# Mutating a minibinder against an invasion associated locus B protein

The target was an invasion associated locus B family protein from Rhizobiales bacterium UBA3134.

Target sequence: MSAAAKVTLIVAAVVAGTTTDVFAQPAPATPPATQAPRRQTPPAKAPQKPEAPKIRQVSGITLGWIRHCAEVGTPPALACVTQQEIRDESGNFVISLAFQEPAGGGRKRIAIGVPLGSWLPSELNLRVDQGKVFDARYGTCLNNGCFGALDPTPDLISQMRSGQMAIVTLWDAFNQPVEVSLPLESFRSAMDGAPANISESEEIHKQWIGSLVSRAQAKQQQPLNDQQPAPQPAPADATKN

Starting minibinder: SVMEELERLKEEAERLGLEDDFEIFLAFIFNDVIRAALGKEDVEEKVREAIKAFREFIEEKKRER

Folding the sequences together gives this model.
């Protein structure tokens, strides 16, 4: 099966004439007659500043980077994943980033997990701080999210070990770009330390999610009373039932 | 076993020119494969369900030929 090649090549040769042209131009225009002004009246514009889209910045709450390893495959060999998950204040999944080391010295990957509802036809990419952008490719979506991945260069890994923030750019459900920030503070120590115990990590993760949910529920129970001056007591009747 | 199913799925994807898609799929389930290797039985079923979903993706690509 031959893929339909996207043979769209766009070549733009730009000639920058700063000549003060001249308007003396063979335009049929005559001076300011009350003739209709020219259509396309706006002359060619001067160079404009690029209109950069407004990119929403998103961050969240994390337990940091955690590494797990297991023997897998035939023959058995050690495989490891070092991952971080970002959640919002209500415990909803925001993004995950996982550095994967397959068994037997296979190709390393960085996996990027995004929630369902992301706009998949757009790009997915990763950078560290203000560094080079590395493109990832979406592969598939399953019931719990969509995934993309990239093959990290040694340079990208070095930046992750020494940088402050990993920044993933994705497009949200409204097809607008969003930058999601993941702290790198604990990445190096997770990579260089002993792998965590999976059962302990899962228990910590479960308790963490539970605490976020509980905190969000408590905030709903006391949202306004704590922040408003006591208004005069209205008769507190069954106004709503 | 789950590892044998994954190896066969990889070979099939390679024959169809879907190597990159398989690598991304593998990245998606990689954590669960580690968890299954560490003895989490419910995760093994999850991995098998993911394998089934990717196989359906392959069948859809065959029909687009």

Every structure and outcome here is a computational prediction; nothing was measured.

## Asn31→Glu

Asn31, on the binder's second helix, formed a hydrogen bond with target Gln83. The calculation neither favored nor disfavored glutamate here, so the starting design remained the parent, the best design so far. The binder shifted, but Glu31 kept the bond and also packed against Gln83. Both side chains can accept hydrogen bonds, which may explain the tie.

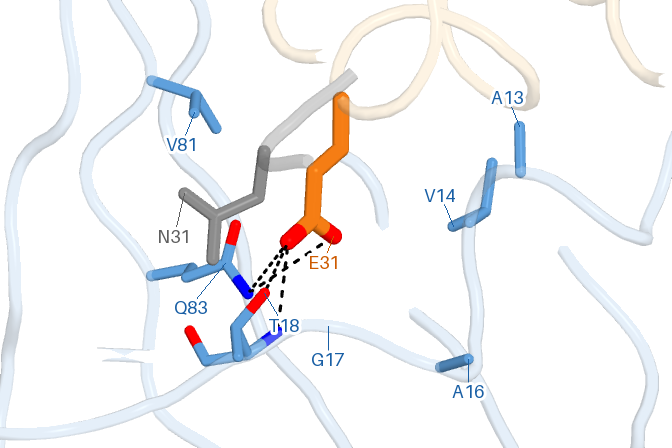
Asn31→Glu, with the old side chain in gray, the new in orange, and target residues including Val81 and Gln83 in blue. Throughout, dashed lines are the polar contacts of just the one model drawn; the text goes by what most predictions agree on, which may be fewer bonds.

## Asp20→Asn/Leu38→Phe

At opposite ends of the second helix, Asp20 made a salt bridge with target Arg137, and Leu38 rested against target Ala70 and Ile198. This variant was inferior by the score and was dropped. It could not be placed reliably on the target. The lost charge or the bulkier ring could have been responsible.

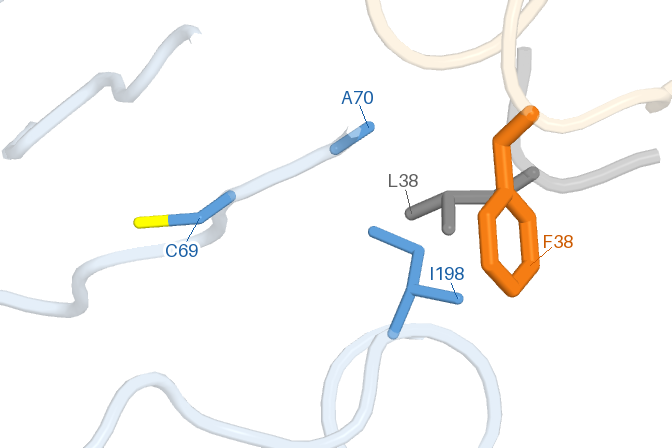
Leu38→Phe, overlaid on the parent's pose, with target Cys69, Ala70 and Ile198.

## Arg35→Met

Binder Arg35 lay against target Ile198 and formed a salt bridge with target Glu202. Methionine was predicted to leave binding about the same and was not kept. In a shifted pose, Met35 touched target His68 and Ile198, while binder Met3 reached target Val72. The added packing may have offset the missing salt bridge.

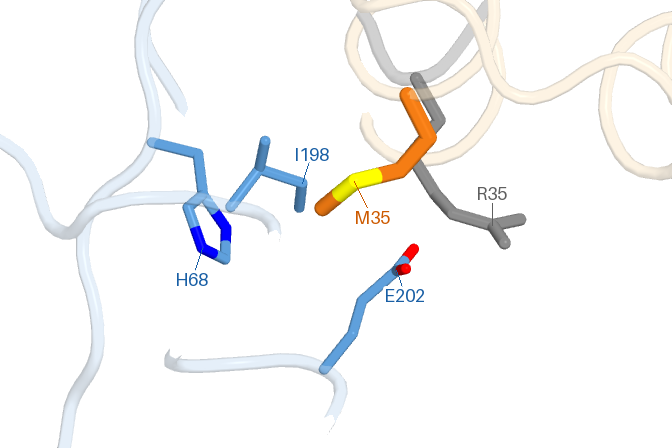
Arg35→Met with target His68, Ile198 and Glu202.

## Glu23→Asp/Leu38→Val

Both mutations shortened second-helix side chains: Glu23 had paired with target Arg109, and Leu38 had touched target Ala70 and Ile198. Together they were expected neither to help nor to hurt, and the parent stayed. As the binder moved, Asp23 paired with target Arg107 and Arg109, and Val38 kept leucine's partners. Preserving acidic and hydrophobic character apparently sufficed.

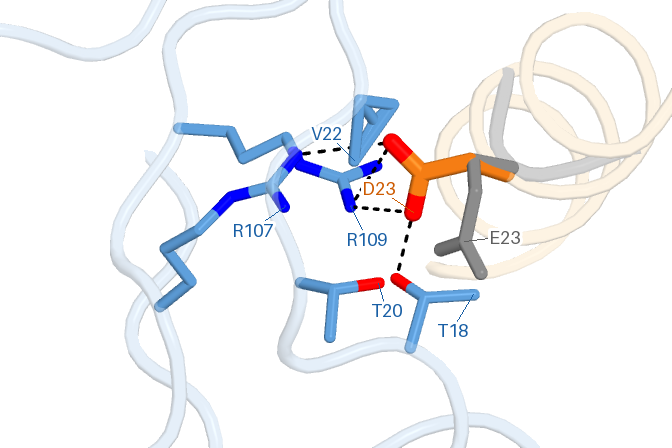
Glu23→Asp with target Arg107 and Arg109, the parent overlaid on the new pose.

## Ile34→Phe/Lys46→Leu

Ile34, on the second helix, sat against target Cys80 and Val81, while Lys46, on the third, had no lasting target contact. The calculation strongly disfavored this pair, and it was discarded. No dependable pose emerged. Crowding by the phenylalanine ring is plausible, although its effect cannot be separated from that of Leu46.

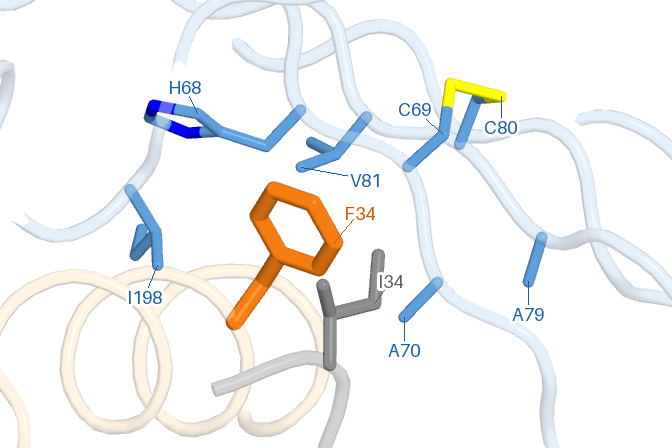
Ile34→Phe, overlaid on the parent's pose, with target residues including His68, Cys80 and Val81.

## Ile24→Ser/Arg65→Val

Binder Ile24 covered target Arg137, Gly139, Phe147, Gly148 and Ala149; the binder's last residue, Arg65, had no stable partner on the target. The variant was level with the parent by the score and was set aside. Ser24 only grazed target Arg109, and binder Asp20 lost its salt bridge. However, binder Phe28 moved from target Leu142 onto Gly139 and Thr140, perhaps replacing some of isoleucine's packing.

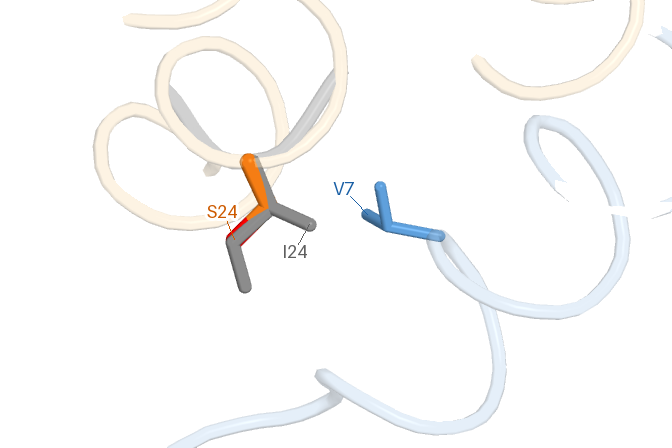
Ile24→Ser with target Val7, the parent overlaid on the new pose.

## Glu64→Asp

Glu64, at the end of the binder's third helix, made no persistent contact with the target. Shortening it had little effect on predicted binding, so the parent was retained. Asp64 found no partner either, consistent with a mild change outside the interface.

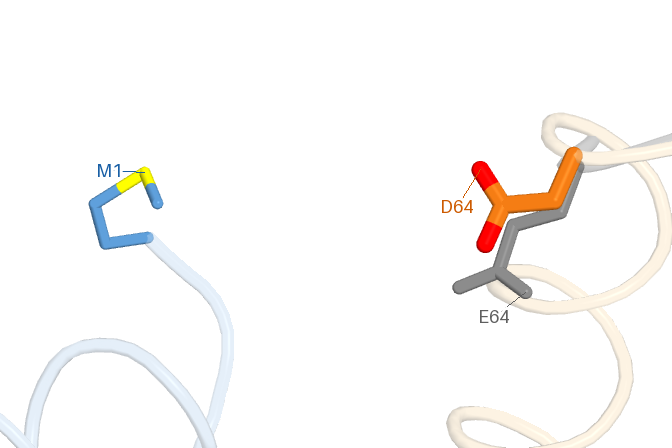
Glu64→Asp with target Met1.

## Phe28→Tyr/Arg35→Gln

Midway along the second helix, Phe28 nestled against target Leu142 and Phe147, while Arg35 engaged target Ile198 and Glu202. The calculation had no real preference, leaving the parent in place. Tyr28 preserved the ring's packing and added a hydrogen bond to target Asn144. Gln35 still touched Ile198 but lacked the salt bridge, so gain and loss may have cancelled.

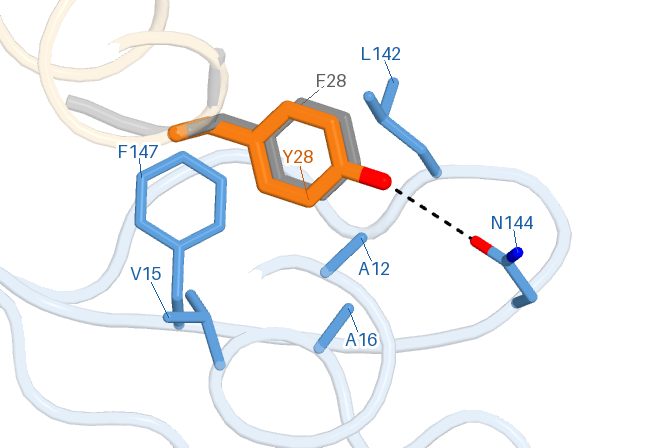
Phe28→Tyr with target Leu142, Asn144 and Phe147, the parent overlaid on the new pose.

## Arg35→Asn/Glu64→Thr

This variant changed binder Arg35, the partner of target Ile198 and Glu202, along with Glu64, outside the interface. It was predicted to diminish binding and was dropped. Its position on the target was uncertain. Methionine and glutamine had been tolerated at position 35 without the salt bridge, so asparagine may simply have been too short to pack. Thr64 could also have contributed.

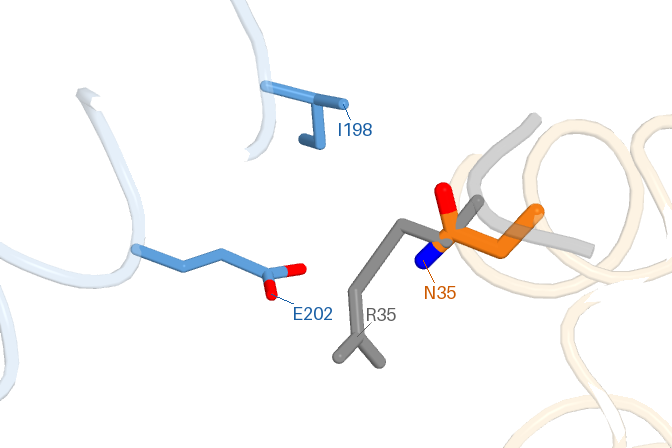
Arg35→Asn, overlaid on the parent's pose, with target Ile198 and Glu202.

## Ala50→Ile/Lys61→Phe

On the binder's third helix, Ala50 brushed target Leu142, and Lys61 had no regular target contact. The larger hydrophobic pair was neither superior nor inferior by the score and was not adopted. The pose shifted, but Ile50 still only skimmed Leu142 and Phe61 stayed unengaged, so probably neither buried much target surface.

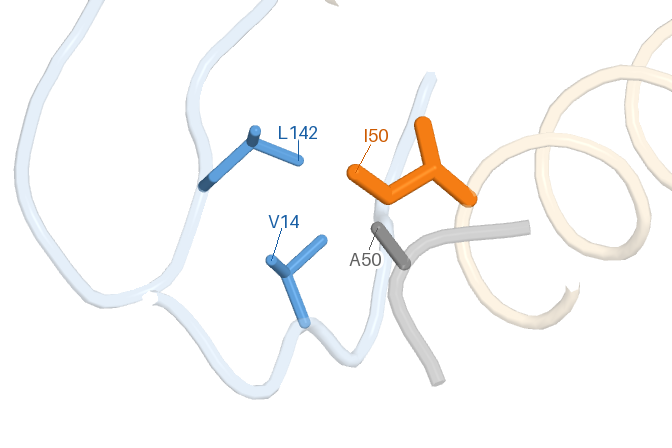
Ala50→Ile with target Val14 and Leu142.

## Ile24→Leu/Ala27→Glu

Binder Ile24 occupied the patch around target Gly139 and Phe147. A turn away, Ala27 made a backbone hydrogen bond to target Gln100. These mutations were expected to hurt considerably and were rejected. No trustworthy pose was available to show why. Glutamate may have been too large where the helix ran close to the target, though leucine's different branching could also have mattered.

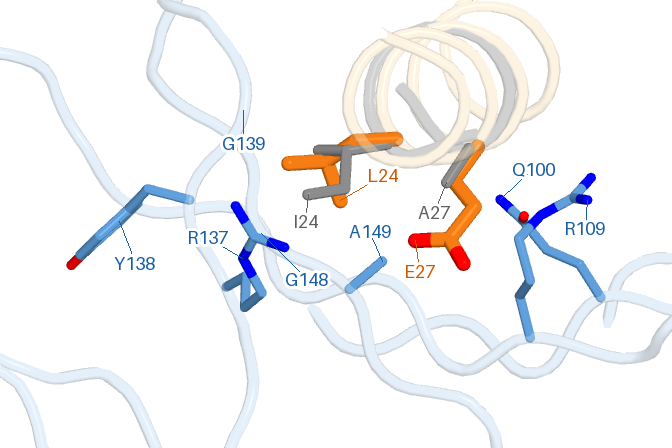
Ile24→Leu/Ala27→Glu, overlaid on the parent's pose, with target residues including Gln100, Arg109 and Arg137.

## Ile34→Val

This mutation trimmed a carbon from binder Ile34, which contacted target Cys80 and Val81. It was predicted to boost binding, and the variant became the parent. The binder resettled with Val34 against target His68, Cys69, Ala79 and Val81. Binder Asn31 gained a hydrogen bond to target Gln100, and binder Met3 met target Val72. The smaller, still hydrophobic side chain probably let the helix sit better on these strands.

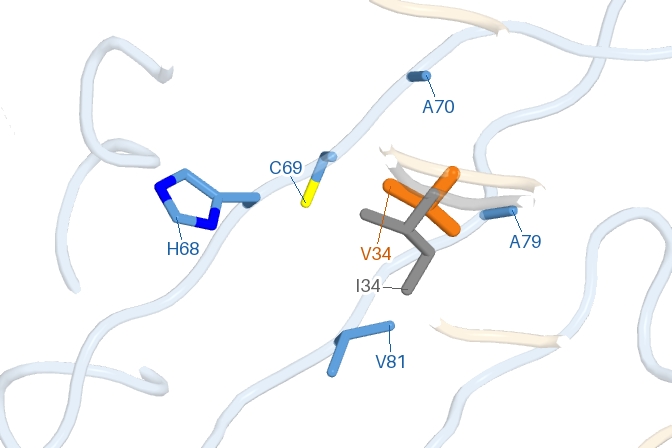
Ile34→Val with target His68, Cys69, Ala70, Ala79 and Val81, the previous parent overlaid on the new pose.

## Ile24→Glu/Ala50→Phe

In the new parent, Ile24 touched only target Gly139, and Ala50 had no consistent target contact. The calculation favored this variant, and both mutations were carried forward. In another shifted pose, Glu24 formed salt bridges with target Arg109 and Arg137, while Phe50 lightly touched target Leu142. Binder Phe28 gained target Ala149, although binder Glu23 lost its bridge to Arg109. An acid plausibly suited these arginines, but neither mutation was tested alone.

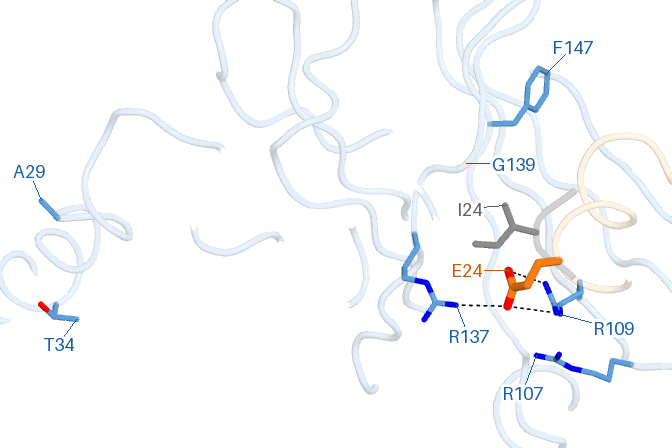
Ile24→Glu with target residues including Arg107, Arg109, Arg137 and Gly139.

## Ala27→Leu/Phe30→Asn

Binder Ala27 now lay against target Arg109 while keeping its backbone bond to Gln100. Binder Phe30 spread across target Cys80, Val81, Gln100, Glu101 and Pro102. The variant was far inferior by the score and went no further. Its placement was unreliable, but leucine may have crowded a tight spot, and a small polar asparagine was unlikely to replace the ring's broad packing.

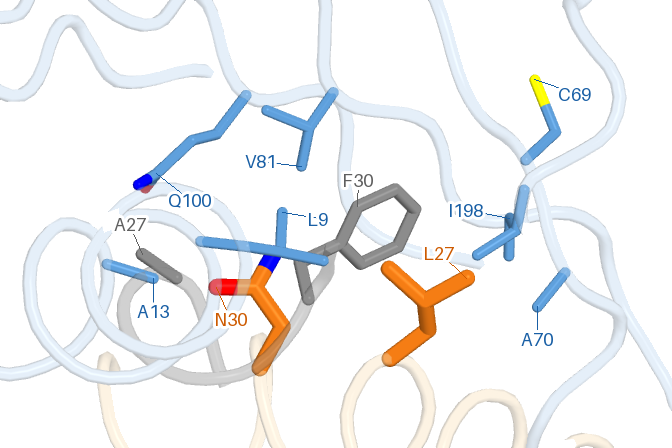
Ala27→Leu/Phe30→Asn with target residues including Val81 and Gln100.

## Ile29→His/Lys46→Ser

Ile29, on the binder's second helix, had no sustained target contact, and Lys46 only just reached target Leu142. The pair was expected to help, and this variant became the parent. Neither new residue held a contact with the target. Elsewhere, binder Glu7 gained a hydrogen bond to target Thr74, while binder Lys40 lost one to target Ser199. These contacts do not clearly explain the improvement.

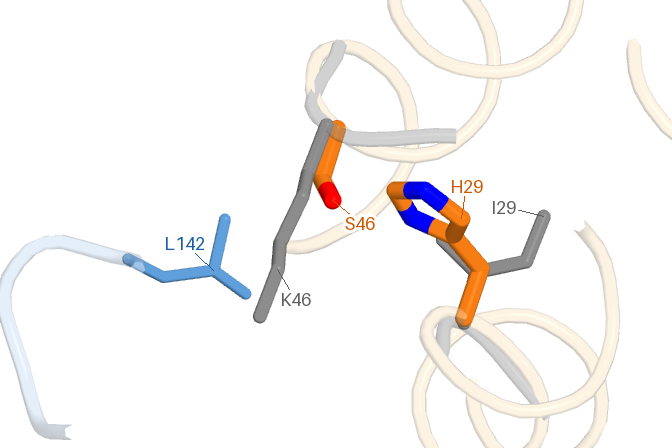
Ile29→His/Lys46→Ser with target Leu142.

## Ala27→Asp/Arg35→Phe

In the parent, Ala27 contacted target Gln100 and Arg109, and Arg35 paired with target Glu202. The mutations were predicted to diminish binding sharply and were not kept. Asp27 added a salt bridge to Arg109, and Phe35 traded Glu202 for target His68, Val81 and Ile198. But the binder shifted: its Glu24 lost target Arg109, its Phe30 lost Val81, and its Val34 lost His68. The new side chains seem to have taken partners from their neighbors, though either might have caused most of the drop.

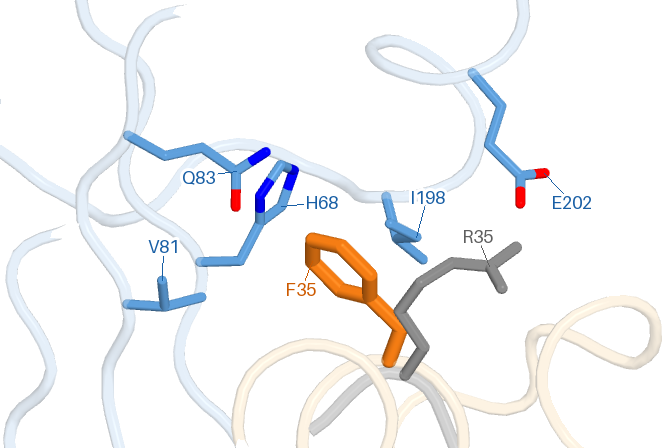
Arg35→Phe with target His68, Val81, Gln83, Ile198 and Glu202.

## Ile24→Glu/Ile29→His/Ile34→Val/Lys46→Ser/Ala50→Phe

The best design overall combined these five mutations. It was far superior to the start by the score, and its interface was predicted with confidence.

Final sequence: SVMEELERLKEEAERLGLEDDFEEFLAFHFNDVVRAALGKEDVEESVREFIKAFREFIEEKKRER

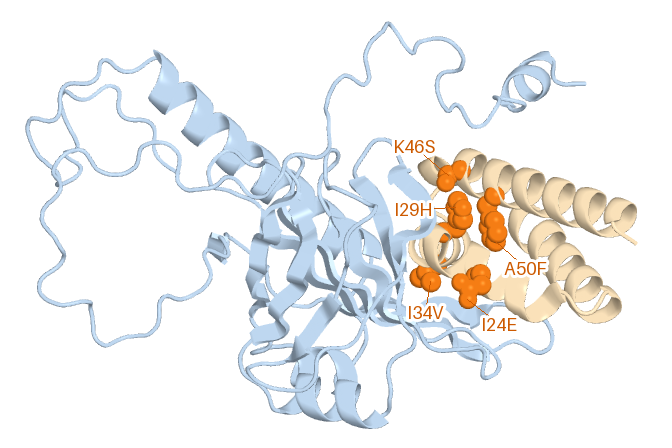
The final complex, with the target in pale blue, the binder in pale orange and the mutated side chains as orange spheres.

## What this target wants from a binder

The predictions favor an interface carried by the binder's second helix, with support from first-helix Met3 and Glu7 near target Val72 to Thr74. Acids at binder positions 20, 23 and 24 suit the target's arginines, chiefly Arg107 and Arg109 in the final pose.

In the middle, the favored pattern is a small alanine at 27 beside target Gln100, with aromatic rings at 28, near target Phe147, and at 30, across target Val81 and Pro102. Valine at 34 was the only mutation favored on its own. Farther along, leucine or valine at 38 fits against target Ala70 and Ile198. Binder Arg35 and Lys40 complement target Glu202, although methionine and glutamine were tolerated at 35.

The predictions argue against enlarging binder position 27, removing the ring at 30, placing phenylalanine at 34, 35 or 38, or putting asparagine at 20 or 35. Each warning comes from paired mutations, so individual blame is uncertain. The most consistent concerns Ala27: every variant that replaced it was strongly disfavored.